# An antibody Fv against a Bacillota anti-sigma factor antagonist

A helical methionine, close to a run of acidic side chains, marks this site on the anti-sigma factor antagonist from Bacillota. All structures and changes in binding described here come from computation, not measurement.

Target: MNIIKVNEGCKLLLELEGRLDTMTAPQLEKELEDSLKNVAELVLDMGKLDYISSAGLRVLLGAQKQMNRQGSMELHHVCEEVQDVFDMTGFSDILTIV

Starting Fv: VH: QVQLQESGPGLVKPSETLSLTCTVSGFSVSEYLLHWVRQAPGKGLEWLGVIFRSRNTNYNTPFTSRLTISVDTSKNQFSLKLSSVTAADTAVYYCARLGDEPGEHWGQGTLVTVSS VL: EIVLTQSPDFQSVTPKEKVTITCRASQSVPNLLHWYQQKPDQSPKLLIKHNSELVSGIPSRFSGSGSGTDFTLTINSLEAEDAATYYCQQLSITTVTFGQGTKLEIK

A model of the two together, with the target as the first chain:
């Protein structure tokens, strides 16, 4: 999985490419752990993400809980297949999907 | 106003196919994940399966060989077919839109009896 | 895969009592456990979502708690209208699972 980071003050954009699964979820988790200090606006660009597993959902839930305390998180450009996972699991109620 | 309503025969003979239709209003069947759930008399809720926007399906394991869920976009309906039924398939069948805000929407349920 | 086991299966209760229903998952469940109420001849009604979030329009006497494998639905001051069957539900990527149900009856 490729992650492109754009940092502008208290705004952080992460562009995710590939798959967010059991093998790659730790990569995103570490990037968030390293990067979310003092972030008020987190944007995850999902436009090149074509798969998410339960491990990936757990990382997104952790990020959402952290951003509930310090600002906001938005998910952009979610494809239909990933949206179906969010809807099936009830994560659509938790996440801000734009 | 969002509504789901089940329709179909209330009596099905053993070994035949149970066939139900859910007619949907207030949204398009292509916009949401759609579920079938059943409840045998005096028993608990049992999830049968889901159809995704892609038309892919996931079925509860005991039903994978007998269950088909499909969508008819032109009629704004989705359906359930359960083959090779026995008395154990006697239940109230619900269609539902689960897991989405502003909350979940269920049909009123329809009783299907499997009997000779 | 995930089995939800509720306790008790049945309870006879007195109005104004505090009632506790438990749901145990066979595997850890992230914040995606829901509670339903079902009265005779009615469709299920969602009460609590995501372990503890009260659904709009549901009386505040209902509350949910728990995490991991152990979850609780609490009715703090039972009303006669709360006589019903209660189900816990888990949503996963592939499946929806219900507990076997807990029936509450008024003494």

HC and LC denote the binder's heavy and light chains, each numbered sequentially; residues without a chain label belong to the target. Initially, HC L33, H35, V50 and F52 surround the methionine, M88. HC R53 forms salt bridges with D84 and D87, as LC K49 does with D93. Each variant is made from and compared with the baseline, the best design so far.

## The M88 pocket and its surroundings

In a word, the prediction for HC V50I is worse. The valine rests against M88, while the isoleucine variant cannot be placed reliably on the target. The extra carbon may crowd the methionine.

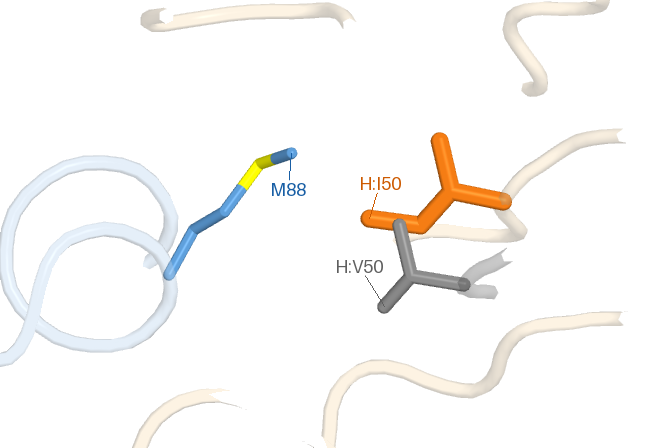
HC V50I beside M88, with the old side chain gray, the new one orange and target residues blue. Here and below, any dashes link polar atoms that lie close in one sampled model; the description keeps to bonds found in a majority of the models.

What LC I93N does to modelled binding is reduce it. This CDR-L3 isoleucine lies across S53, S54, L57, V85 and T89, whereas asparagine keeps no stable contact. An amide probably suits this partly nonpolar patch poorly.

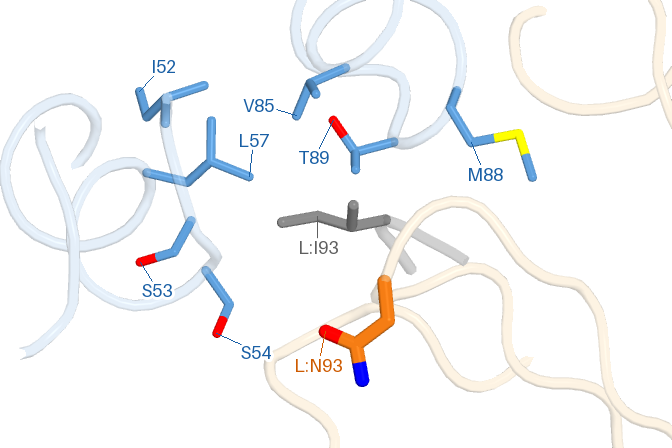
LC I93N with target S53, S54, L57, V85 and T89.

Introducing HC S54A greatly decreases predicted affinity. The CDR-H2 serine only grazes E80 and D84, and the alanine variant has no dependable pose. A hydroxyl may be useful beside these acids, but such light contact does not explain so large a loss.

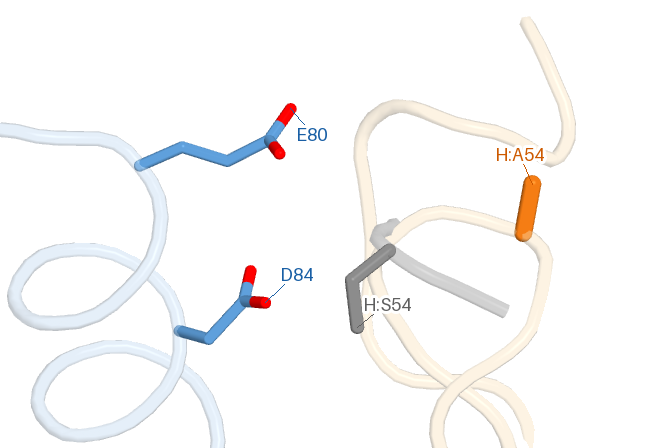
HC S54A overlaid on the baseline pose, near E80 and D84.

The computed verdict on LC H50L with LC T94I is greatly reduced binding. The histidine lies against D93 and I94, and the threonine just reaches M88; with both replaced, the binder's placement is uncertain. Leucine may be a poor neighbor for D93, though either substitution could be responsible.

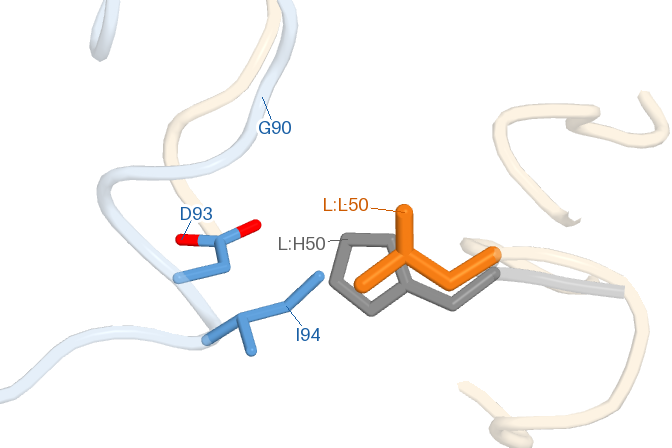
LC H50L overlaid on the baseline pose, near G90, D93 and I94.

## CDR-H3 and CDR-L3

HC D100N is best summed up as neutral in the prediction. Asparagine removes a negative charge near D93 and settles against D87. Relieving that repulsion appears insufficient here, and the starting design remains the baseline.

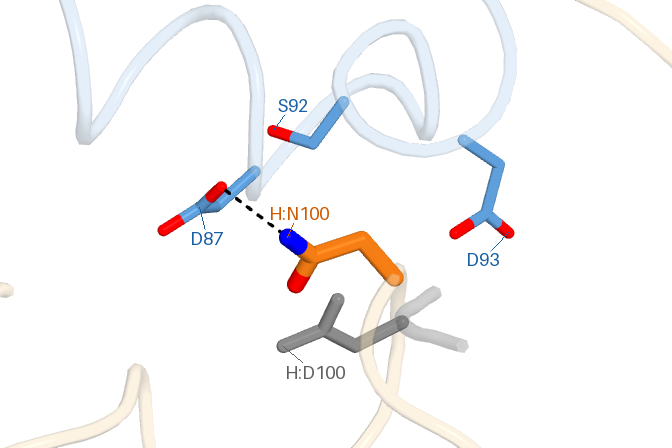
HC D100N with target D87, S92 and D93.

The expected effect of HC D100T with LC S92G is to improve binding. Threonine removes the like charge near D93 and only brushes D87 and D93. Glycine, like the serine before it, hardly meets M88 or T89. Charge relief and backbone freedom may both contribute, but neither substitution is tested alone. Both enter the baseline.

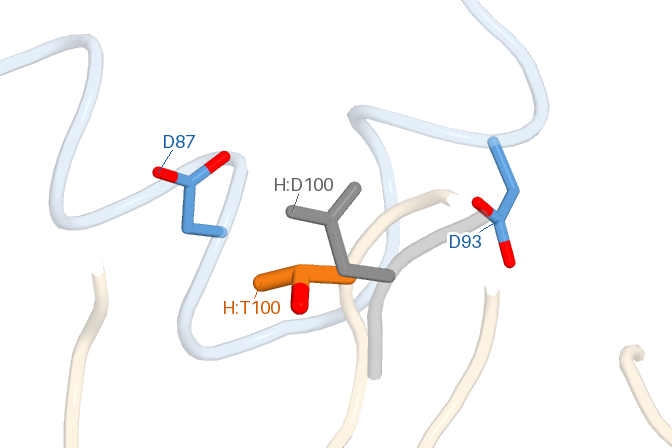
HC D100T with target D87 and D93.

Introducing LC G92K and LC I93T sharply lowers predicted affinity. Lysine merely skims M88, and threonine keeps S53 and V85 while giving up S54, L57 and T89. The salt bridge from HC R53 to D84 also disappears. Added bulk at LC 92 and reduced nonpolar coverage at LC 93 are both plausible causes.

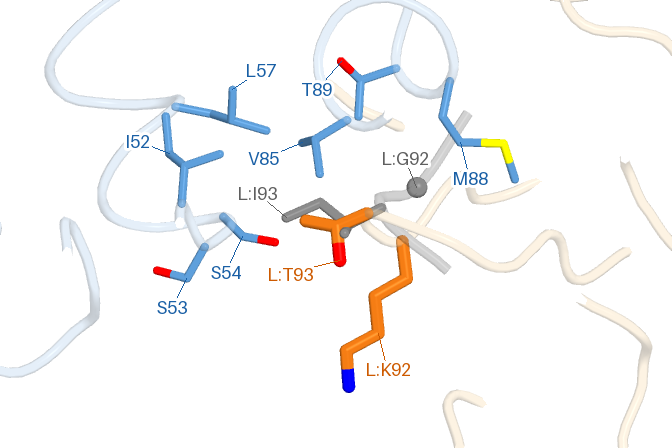
LC G92K and I93T with target S53, L57, V85, M88 and T89.

## The light-chain face and CDR-H2

For LC H50S, the modelled verdict is reduced binding. Serine loses the ring's contacts with D93 and I94, and the neighboring salt bridge from LC K49 to D93 goes too. Histidine seems to offer a useful combination of reach and polarity.

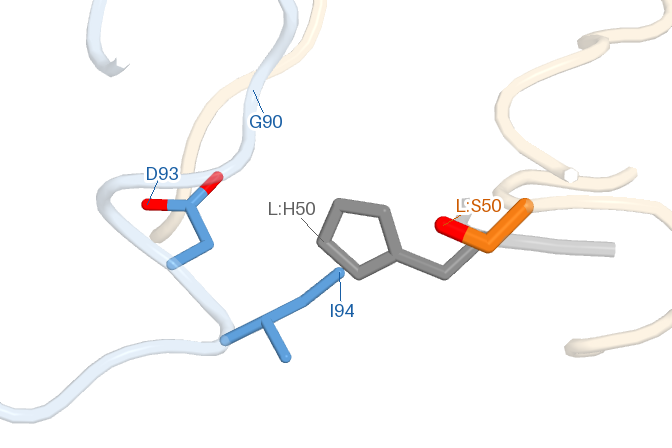
LC H50S with target G90, D93 and I94.

The one-word forecast for LC L91W is worse. Leucine touches T89, and tryptophan extends to M88 as well, but the salt bridges from HC R53 to D84 and LC K49 to D93 are lost. Fitting the large ring may shift the rest of the interface.

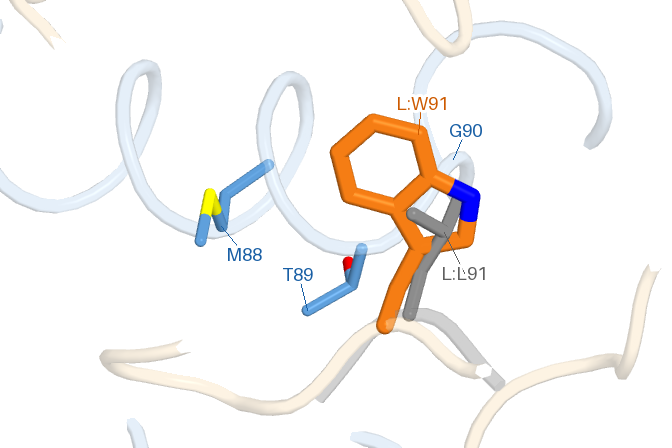
LC L91W with target M88, T89 and G90.

What LC P30Q and LC G92Y do to predicted binding is reduce it greatly. Glutamine retains little of proline's contact with R58. Tyrosine adds a hydrogen bond to target S54, yet LC I93 leaves S53 and LC K49 loses its salt bridge. The new bond apparently cannot offset the disruption.

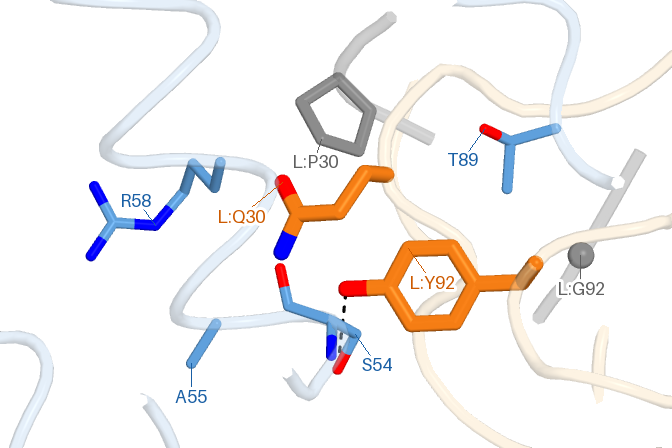
LC P30Q and G92Y with target S54, A55, R58 and T89.

Introducing HC F52H and LC L32M leaves computed affinity about the same. Histidine keeps phenylalanine's contacts with D84 and M88, and methionine keeps leucine's with T89 and F91. Salt bridges to D84 and D93 are lost, perhaps balanced by gains such as a hydrogen bond from HC S54 to D84. Neither substitution is kept.

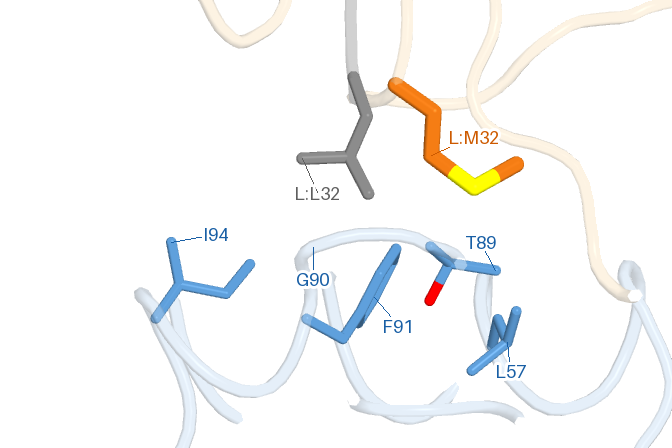
LC L32M with target L57, T89, F91 and I94.

The predicted verdict on HC F52V with LC G92V is much weaker binding. No reliable pose emerges. The pair removes a ring from D84 and M88 and puts a branched side chain where glycine lies near M88 and T89; their effects cannot be separated.

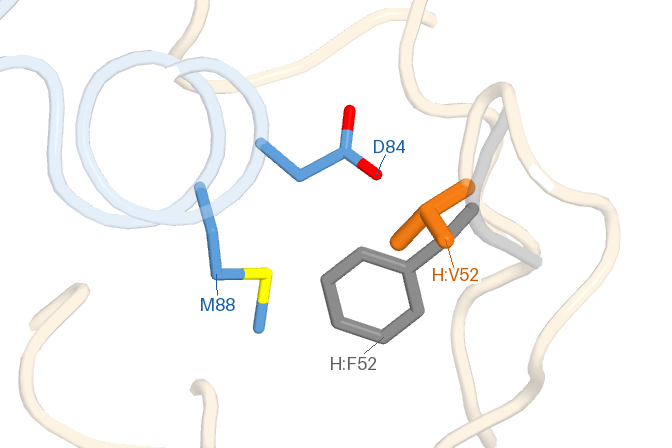
HC F52V overlaid on the baseline pose, near D84 and M88.

Put briefly, LC G92Y alone is predicted to be far worse. Where glycine makes only glancing contact, tyrosine lies against R58 and F91 and hydrogen-bonds to R58. Meanwhile LC K49, H50 and I93 lose their respective contacts with D93, I94 and S53. Bulk here seems to displace the light chain, which could also account for the result with LC P30Q.

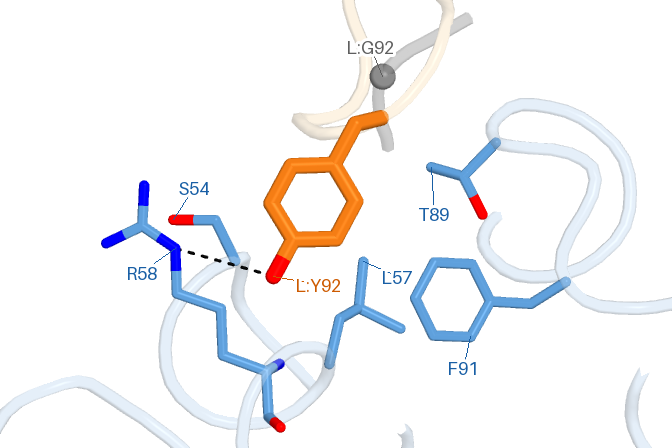
LC G92Y near R58 and F91, with the baseline overlaid on the variant's pose.

## Around target D93

The modelled effect of HC G99L is to improve binding. Glycine lightly touches D87 and G90, and leucine just as lightly touches G90 and D93, while framework HC W47 gains contact with M88. The direct contacts explain little, so the benefit may come through loop shape. The leucine joins the baseline.

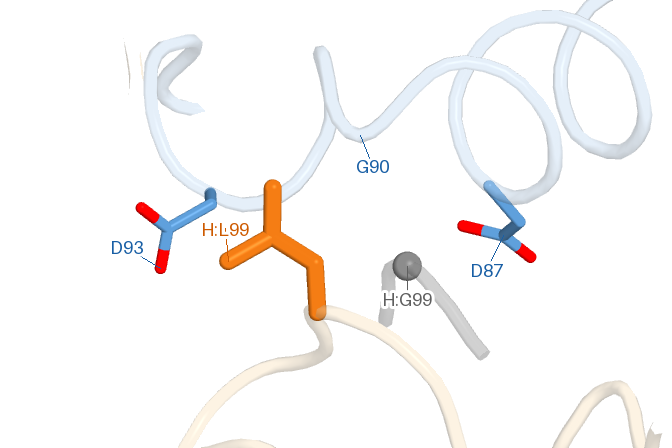
HC G99L with target D87, G90 and D93.

Introducing HC E101K increases predicted affinity. Glutamate has no lasting contact in this baseline, whereas lysine lies along D93 and hydrogen-bonds to the backbone of L95. HC L99 also closes onto D93. A long, positive hydrogen-bond donor plausibly suits this acidic edge, and it is carried forward.

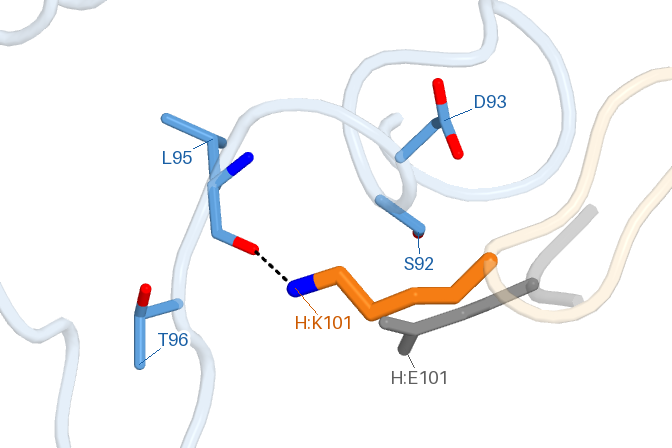
HC E101K with target S92, D93, L95 and T96.

## Around target T89

The verdict on HC L99G with LC L91R is reduced binding in the model. Arginine keeps the T89 contact and adds a hydrogen bond to the M88 backbone, but glycine loosens contact with D93, and LC H50 loses its hydrogen bond there. Undoing the favorable HC leucine probably contributes; the arginine's own effect is unknown.

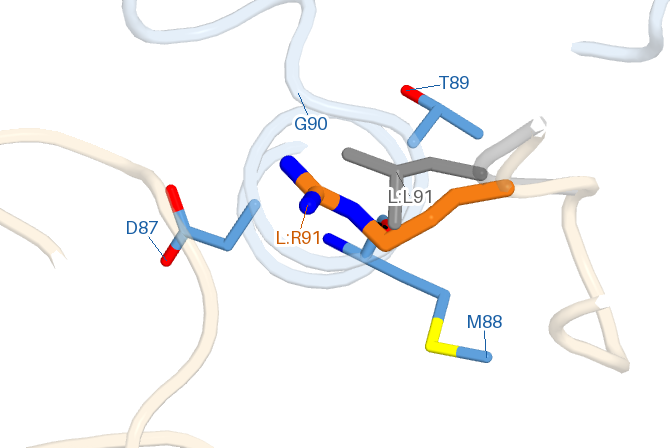
LC L91R with target D87, M88, T89 and G90.

In a word, LC N31T with LC I93S is computed to be neutral. Threonine engages T89 and F91 where asparagine has no consistent partner, while serine gives up isoleucine's broad patch and only skims M88 and T89. The gain may offset the loss, and the baseline stands.

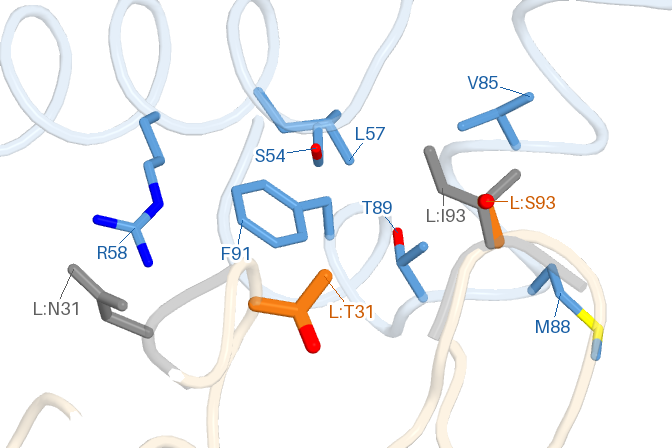
LC N31T and I93S with target L57, V85, M88, T89 and F91.

## The whole interface

The best design carries HC G99L, D100T and E101K together with LC S92G. It is predicted to bind far better than the starting Fv, with a confidently modelled interface.

Final Fv: VH: QVQLQESGPGLVKPSETLSLTCTVSGFSVSEYLLHWVRQAPGKGLEWLGVIFRSRNTNYNTPFTSRLTISVDTSKNQFSLKLSSVTAADTAVYYCARLLTKPGEHWGQGTLVTVSS VL: EIVLTQSPDFQSVTPKEKVTITCRASQSVPNLLHWYQQKPDQSPKLLIKHNSELVSGIPSRFSGSGSGTDFTLTINSLEAEDAATYYCQQLGITTVTFGQGTKLEIK

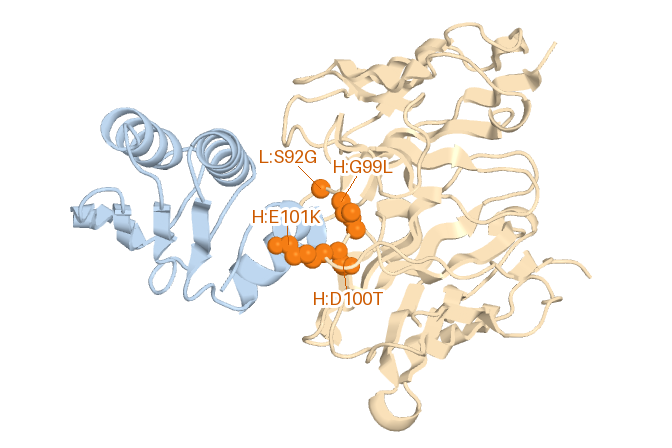
The final complex, with the target pale blue, the binder pale orange and substituted side chains as orange spheres.

The predictions favor a snug, largely nonpolar pocket for M88, built from HC L33, H35, W47, V50 and F52. Even isoleucine is disfavored at HC 50, while histidine is tolerated at HC 52 alongside LC L32M. The target's acids are best met by positive or polar partners: HC R53 for D84 and D87, with HC S54 retained nearby, and LC K49, LC H50 and HC K101 around D93. Leucine is preferred to glycine at HC 99, and HC T100 is favored together with LC G92.

On the light chain, the predictions favor leucine over tryptophan at LC 91, LC L32 against L61 and I94, and isoleucine at LC 93 over L57, V85 and T89, although serine there is tolerated with LC N31T. They argue against bulk at LC 92, and against large side chains that gain a local contact while displacing established ones.